Biochemist: The target is putative 2'-deoxynucleoside 5'-phosphate N-hydrolase 1: MDIYFAGSIRGGRSDTALYADLIDVLENHGTVLTEHVGTDAVEKKEAVAGLTDVDIYEQDLAWLRQADVVVAEVTTPSLGVGYELGRAVAWEKPICCLYRPSSEHDLSAMIRGNDTVDLLEYETVAGVKADLEAFLHRH

The starting binder is a nanobody: QLQLVESGGGLVQAGGSMRLSCAASRNIQSKLMGWHRQAPGKQRELVAKIYADKTGYADSVKGRFTISRDNTKNTVYLQMNSLKVEDTAVYYCAALSLFLGKEYWGQGTQVTVSS

Folding the sequences together gives this model.
């Protein structure tokens, strides 16, 4: 199965490590397609040379359309994640949102109030693994 | 962790051809894949890259080298034609997760082009 994973990188390195652990769980169940994020790091700048915002948008949207399911970490707000979730809802894709209630960020009513989305509240990857795998097995 | 293993290097005469392979231990569809090379006494340089269906090449190899991948085999290839002595280097396969900002590197394979 193809799994689109979305999450904000604006939460810094602690979120990056968390996302890597979530992706490791998902990779046991299918091919993980991740949203594209730009980077200003010099080493990465050469690697991404010649990619435009149009290229990034079109590729990320094509992977979102290709995916069988969507898994989004929604604790840290992101316009990009919100946009992708809106497109996925319109395409009637199965969506699982992962939210950590201990964070300083309240979850938007646009997600919490959407009954077509499966919402999993969690604090650790180990604690959410079984519920996340159950979502993947249903779809 | 994603692991990369290069193969296909060796000795080849100038004007000849060689194909390098990079086997990945996990799916590479969403990775930016690249071939780098390091000649003796020189800095490592990007030779070719592929992301989805987009490719890029260093000017020194454009028209002679072709990068490709097979996502079903988790393998990236570098077809090298019209080889020159200056192409002699250790060739490294690399993967970049743009989302995570993580780089993965192979151990390299030696390519030696004799005149």
């Amino acid at each position: 199965m193809d799994i689109y994973f979305a999450g904000s990188i604006r939460g810094g390195r602690s979120d990056t490590a968390l996302y890597a652990d979530l992706i490791d769980v998902l990779e046991n169940h299918g091919t993980v397609l991740t949203e594209h994020v730009g980077t200003d790091a010099v080493e990465k700048k050469e690697a991404v040379a010649g990619l435009t915002d149009v290229d990034i948008y079109e590729q990320d949207l094509a992977w979102l359309r290709q995916a069988d399911v969507v898994v989004a970490e929604v604790t840290t707000p992101s316009l990009g994640v919100g946009y992708e979730l809106g497109r996925a809802v319109a395409w009637e894709k199965p969506i699982c949102c992962l939210y950590r209630p201990s964070s300083e960020h309240d979850l938007s009513a646009m997600i919490r109030g959407n009954d077509t989305v499966d919402l999993l509240e969690y604090e650790t990857v180990a604690g959410v693994k079984a519920d996340l795998e159950a979502f993947l097995h249903r779809h | 962790q994603l692991q990369l293993v290069e193969s296909g290097g060796g000795l080849v005469q100038a004007g000849g051809s060689m194909r390098l392979s990079c086997a990945a231990s996990r799916n590479i569809q969403s990775k930016l894949m690249g071939w780098h090379r390091q000649a003796p006494g020189k800095q490592r340089e990007l030779v070719a890259k592929i992301y989805a269906d987009k490719t890029g090449y260093a000017d020194s190899v454009k028209g002679r080298f072709t990068i490709s991948r097979d996502n079903t085999k988790n393998t990236v290839y570098l077809q090298m034609n019209s080889l020159k002595v200056e192409d002699t280097a250790v060739y490294y396969c690399a993967a970049l997760s743009l989302f995570l900002g993580k780089e993965y590197w192979g151990q390299g394979t030696q390519v030696t082009v004799s005149s």

Numbering runs sequentially along each chain, without an antibody scheme. What is the site like?

Structural biologist: It spans target helices, strands and loops, mixing hydrophobic residues such as Phe5, Ile23 and Trp63 with acidic ones such as Glu27 and Asp55. All structures and outcomes here are computed rather than measured, with each effect judged by comparing predicted interfaces.

Biochemist: The first trial changes the binder's CDR3 with p.Leu98Ser + p.Gly101Glu. What happens?

Structural biologist: Leu98 rests against target His36 and Val48, and the Gly101 backbone hydrogen-bonds to target Lys44. The pair is expected to reduce affinity. No reliable pose emerges; lost hydrophobic contact or loop flexibility could be responsible.

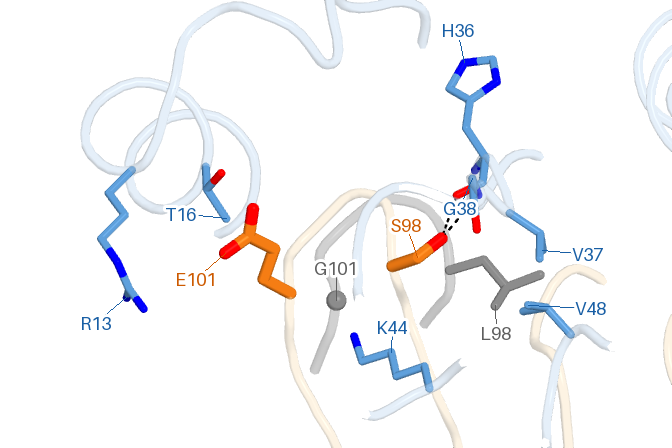
Binder p.Leu98Ser + p.Gly101Glu near target His36, Lys44 and Val48, with old side chains gray, new ones orange and target residues blue. Throughout, dashed lines are the polar contacts of just the one model drawn; the text counts only contacts that most of the models share.

Biochemist: What about p.Tyr51Arg + p.Gly101Pro?

Structural biologist: Gly101 changes again, along with CDR2's Tyr51, which hydrogen-bonds to target His36 and contacts Leu51, Gln59 and Trp63. By the model, this variant is far less likely to bind than the start. Its placement is uncertain; removing the aromatic ring or stiffening CDR3 might explain the loss.

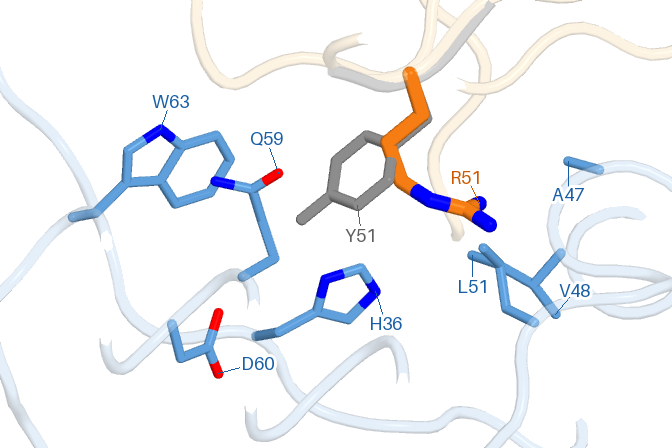
Binder p.Tyr51Arg, overlaid on the earlier pose, near target His36, Gln59 and Trp63.

Biochemist: And p.Ala52Gly + p.Lys54Ile, in CDR2?

Structural biologist: Ala52 touches target Gln59, while Lys54 forms a salt bridge with target Asp55. The pair is expected to enhance affinity and becomes the current lead. Ile54 lies against target Leu51 and Asp55, and the binder's Asp53 backbone bonds to target Gln59, although Tyr51 loses its bond to target His36. Hydrophobic packing and a more flexible turn may both contribute.

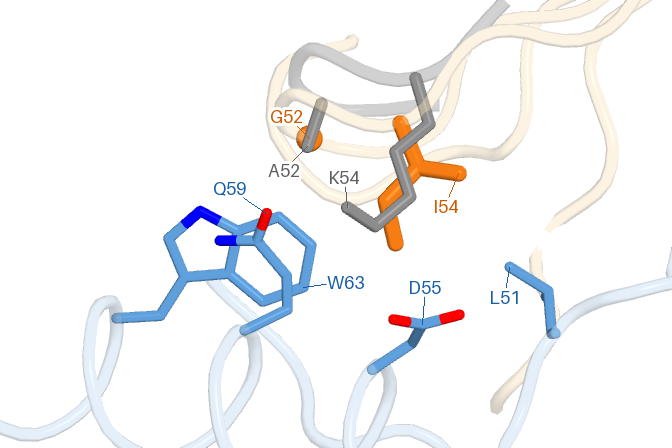
Binder p.Ala52Gly + p.Lys54Ile beside target Leu51, Asp55, Gln59 and Trp63.

Biochemist: How does p.Leu96Phe + p.Phe99Trp compare with that lead?

Structural biologist: In CDR3, Leu96 grazes target Val42 and Val48, while Phe99 nestles among target residues including Phe5, Gly7, Tyr19, Ile23 and Val37. The variant underperforms in silico. Phe96 reaches target Lys44 and Ala47, and Trp99 trades target Ile23, Thr34 and Val37 for Ile9 and His36. Binder Asn27 and Lys49 lose contacts too, suggesting that the larger rings shift the nanobody.

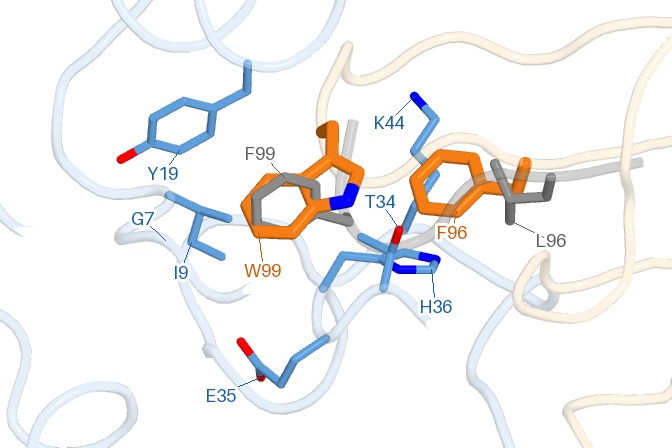
Binder p.Leu96Phe + p.Phe99Trp near target Ile9, Tyr19, His36 and Lys44.

Biochemist: What does p.Lys49Glu + p.Phe99Asp do?

Structural biologist: Phe99 fills that pocket, and CDR2's Lys49 hydrogen-bonds to the backbone of target Ala47 and Ala49. Predicted affinity falls sharply, with no dependable pose. Glutamate cannot donate those bonds, and aspartate is costly to bury, so either could hurt.

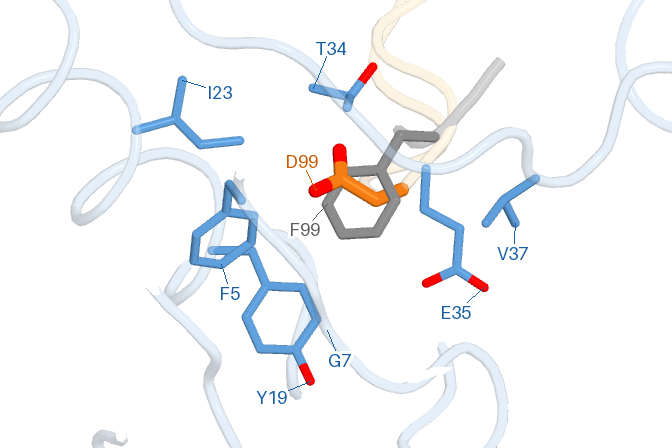
Binder p.Phe99Asp with target Phe5, Tyr19, Ile23 and Val37.

Biochemist: And p.Ser30Lys + p.Leu96Val?

Structural biologist: Leu96 makes only glancing contact, but CDR1's Ser30 sits against target Leu33 and Trp63 and bonds to the Thr34 backbone. Binding is much less likely, by the model. The pose is unresolved, though lysine may be too long for serine's niche.

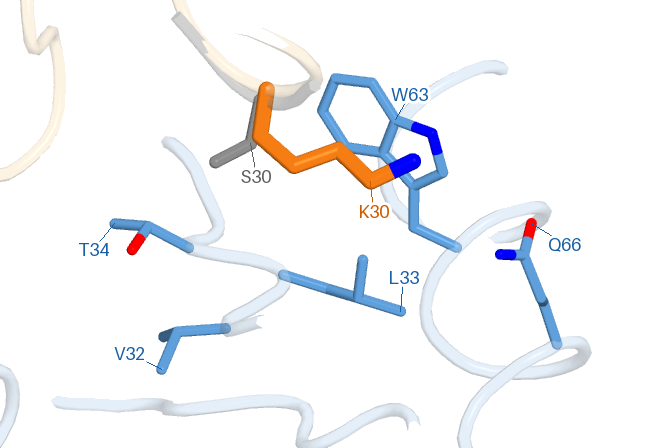
Binder p.Ser30Lys beside target Leu33, Thr34 and Trp63.

Biochemist: What about p.Leu100Ser alone?

Structural biologist: CDR3's Leu100 covers Thr16, Ala20 and Ile23 on a target helix. The substitution is expected to reduce affinity. Ser100 merely brushes target Val42, which suggests that the helix face needs a sizeable nonpolar partner.

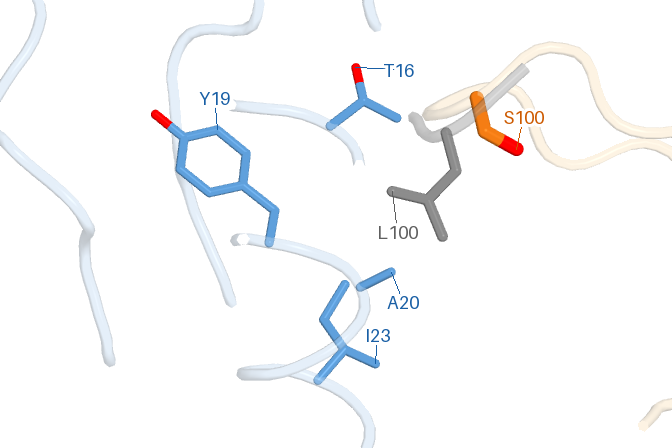
Binder p.Leu100Ser with target Thr16, Ala20 and Ile23.

Biochemist: How does p.Asn27Thr + p.Gly52Arg fare?

Structural biologist: CDR1's Asn27 touches target Thr31 and bonds to the Val32 backbone; Gly52 skims target Gln59 and Trp63. The pair underperforms badly in silico and cannot be placed with confidence. Arginine may crowd the turn, or threonine may miss the backbone bond.

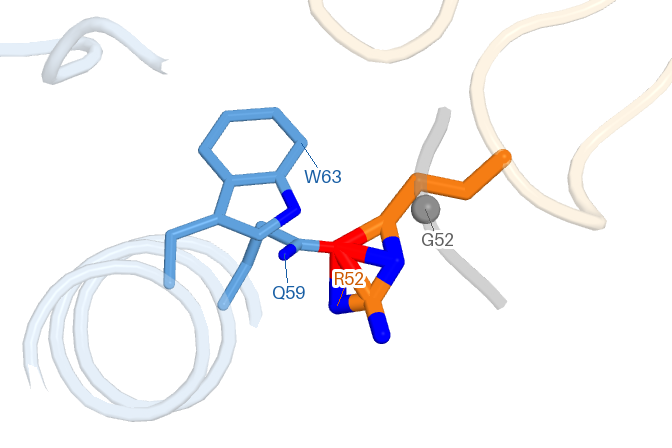
Binder p.Gly52Arg near target Gln59 and Trp63.

Biochemist: What happens with p.Ile54Val + p.Phe99Trp?

Structural biologist: Ile54 leans on target Leu51 and Asp55, and Phe99 occupies its pocket. This combination is expected to reduce affinity greatly, and it yields no trustworthy pose. Both variants carrying Trp99 lose ground, hinting that tryptophan is too large, but neither isolates it. The shorter valine may also give up useful packing.

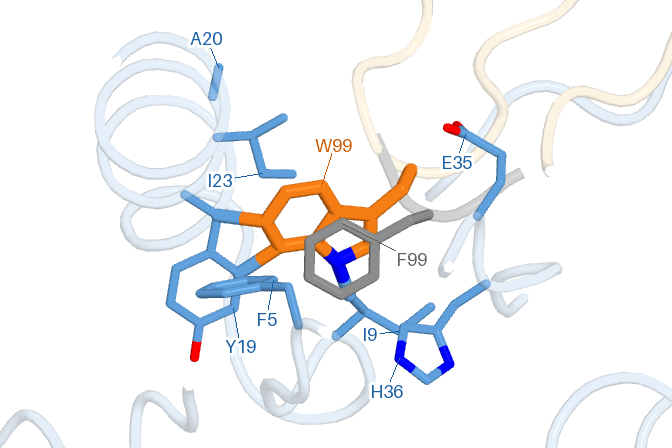
Binder p.Phe99Trp near target Phe5, Tyr19 and Ile23.

Biochemist: And p.Asp53Thr?

Structural biologist: Asp53, in CDR2, hydrogen-bonds through its backbone to target Gln59. Expected affinity is essentially unchanged, so the current lead retains Asp53. Thr53 keeps that bond, presumably because it depends little on the side chain.

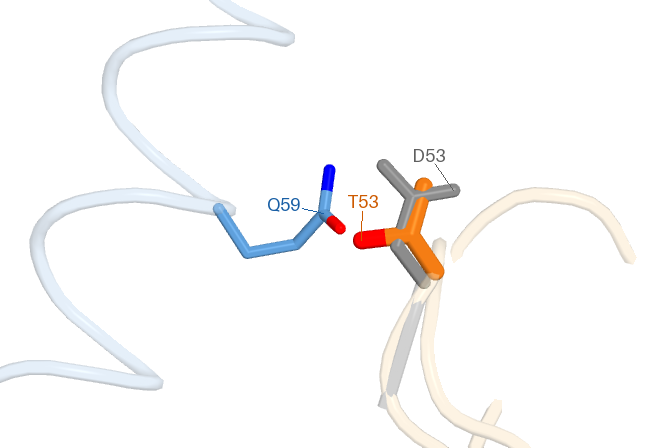
Binder p.Asp53Thr beside target Gln59.

Biochemist: What about p.Lys102Glu, in CDR3?

Structural biologist: Lys102 has no persistent contact with the target. The variant is more likely to bind, by the model, and becomes the current lead. Glu102 only grazes target Ala20, but binder Ser30 gains another hydrogen bond to target Thr34, and binder Leu98 forms a backbone-to-backbone bond with target Val37. The negative charge may help the loop settle, though its direct contacts do not explain the gain.

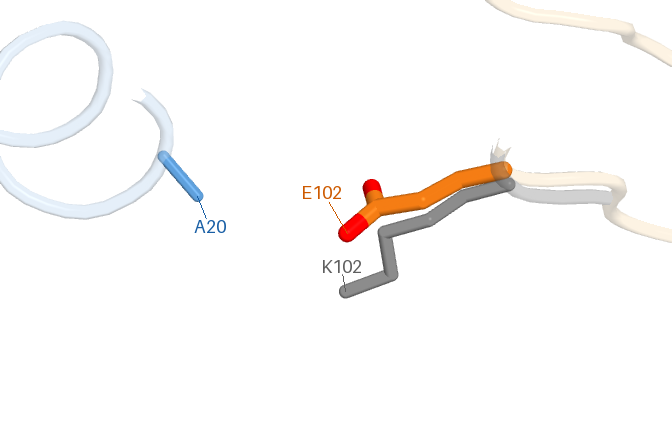
Binder p.Lys102Glu near target Ala20.

Biochemist: How does p.Met33Val + p.Ser97Asp fare?

Structural biologist: Neither CDR1's Met33 nor CDR3's Ser97 consistently touches the target. The pair outperforms the current lead in silico, and both substitutions are carried forward. Val33 still makes no lasting contact, and Asp97 just brushes target Thr34. The benefit may be indirect, perhaps through loop shape, and cannot be assigned to either one.

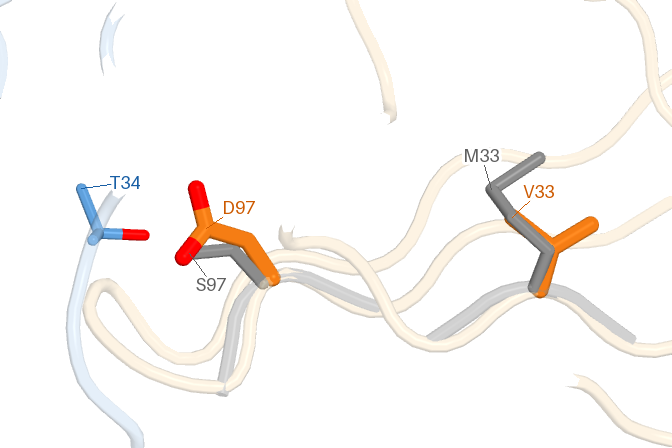
Binder p.Met33Val + p.Ser97Asp with target Thr34.

Biochemist: What does p.Gly52Val do?

Structural biologist: Gly52 still skims target Gln59 and Trp63. The substitution is expected to reduce affinity sharply. Val52 presses against both residues, but binder Ser30 loses its hydrogen bonds to target Thr34, and binder Gln29 loses one to target Gln66. The branched side chain probably acts as a wedge, gaining local contact while displacing CDR1. That would also fit the earlier result with arginine here.

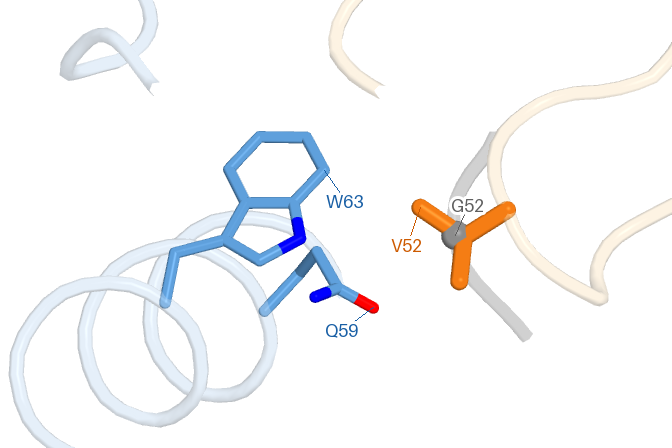
Binder p.Gly52Val beside target Gln59 and Trp63.

Biochemist: And p.Tyr51Leu + p.Leu98Phe?

Structural biologist: Binder Tyr51 now contacts target Leu51, Gln59 and Trp63 and hydrogen-bonds to Asp60. Leu98 rests on target His36 and makes its backbone bond with Val37. By the model, the variant is less likely to bind. The binder's new Leu51 touches target His36 and Trp63, without the Asp60 bond. Phe98 spreads over target His36, Val42, Val48 and Leu51 but loses the backbone bond. Its extra packing apparently cannot make up for what is lost.

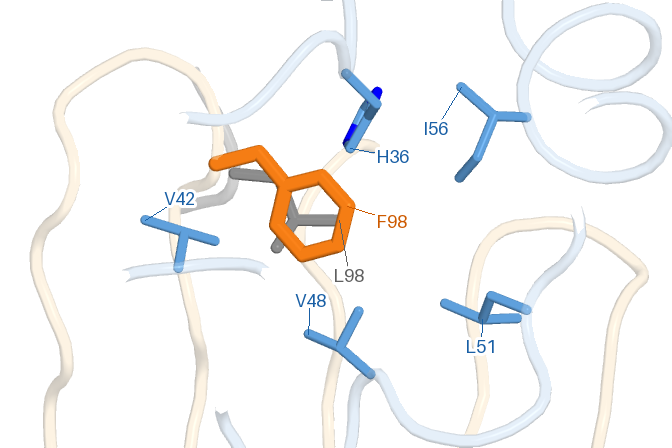
Binder p.Leu98Phe among target His36, Val42, Val48 and Leu51.

Biochemist: What about p.Tyr51Leu + p.Glu103Tyr?

Structural biologist: Tyr51 starts with those same contacts, and CDR3's Glu103 forms a salt bridge with target Lys45. In silico, this pair underperforms by a wide margin. The leucine again meets target His36 and Trp63, while Tyr103 lies against target Lys44. Losing the Asp60 hydrogen bond and the Lys45 salt bridge together is a plausible cause.

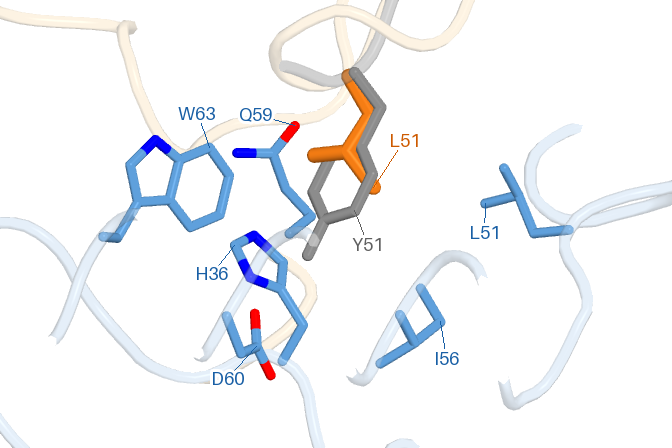
Binder p.Tyr51Leu near target His36, Asp60 and Trp63.

Biochemist: How does p.Asn27His + p.Ile54Arg compare?

Structural biologist: Asn27 contacts target Thr31 and the Val32 backbone, while Ile54 rests on target Leu51 and Asp55. The pair is expected to reduce affinity. His27 bonds to target Thr31 instead of Val32, and Arg54 forms salt bridges with target Asp55 and Glu58 but leaves Leu51. Binder Gln29 and Ser30 also lose their bonds to target Gln66 and Thr34, so disruption along CDR1 may outweigh the new charge pairs.

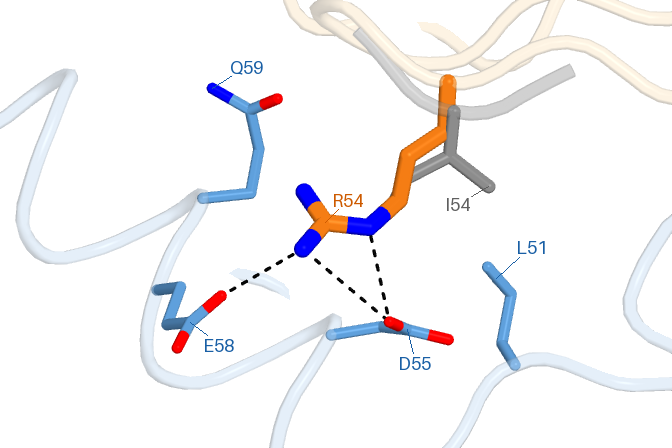
Binder p.Ile54Arg with target Leu51, Asp55 and Glu58.

Biochemist: Which design comes out best overall?

Structural biologist: The one carrying p.Met33Val + p.Ala52Gly + p.Lys54Ile + p.Ser97Asp + p.Lys102Glu. It far outperforms the start in silico, though confidence in its predicted interface is only moderate. Its sequence is: QLQLVESGGGLVQAGGSMRLSCAASRNIQSKLVGWHRQAPGKQRELVAKIYGDITGYADSVKGRFTISRDNTKNTVYLQMNSLKVEDTAVYYCAALDLFLGEEYWGQGTQVTVSS

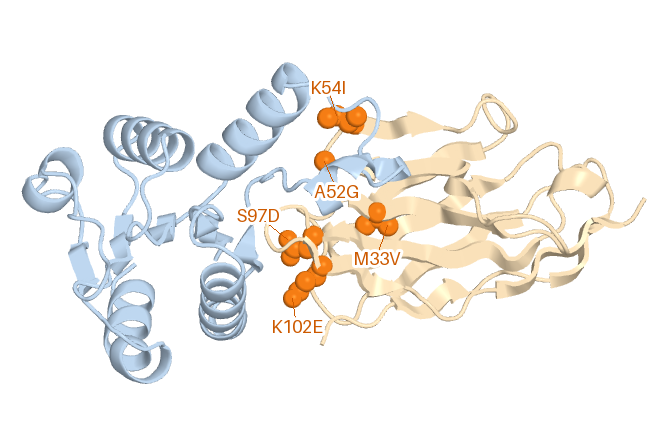
The final complex, with the target pale blue, the binder pale orange and side chains that differ from the start as orange spheres.

Biochemist: So what does this target want from a binder?

Structural biologist: The predictions favor a hydrophobic CDR3 tip, with Phe99 in the pocket around target Phe5, Tyr19 and Ile23, Leu100 on the adjoining helix and Leu98 against target His36. In CDR2, they favor Tyr51 reaching target Asp60 and Trp63, and a tiny Gly52 together with a nonpolar Ile54. Around these, binder Asn27, Ser30 and Lys49 hydrogen-bond to the target backbone, while Arg26 and Glu103 supply salt bridges. Binder Glu102, and Val33 paired with Asp97, seem to help indirectly.

They disfavor bulk at binder position 52 and a small polar residue at 100. Charge or a larger ring at 99 and replacement of Tyr51 also look unfavorable, though that evidence comes from paired substitutions. New contacts appear to be a poor trade when they cost CDR1 its hydrogen bonds.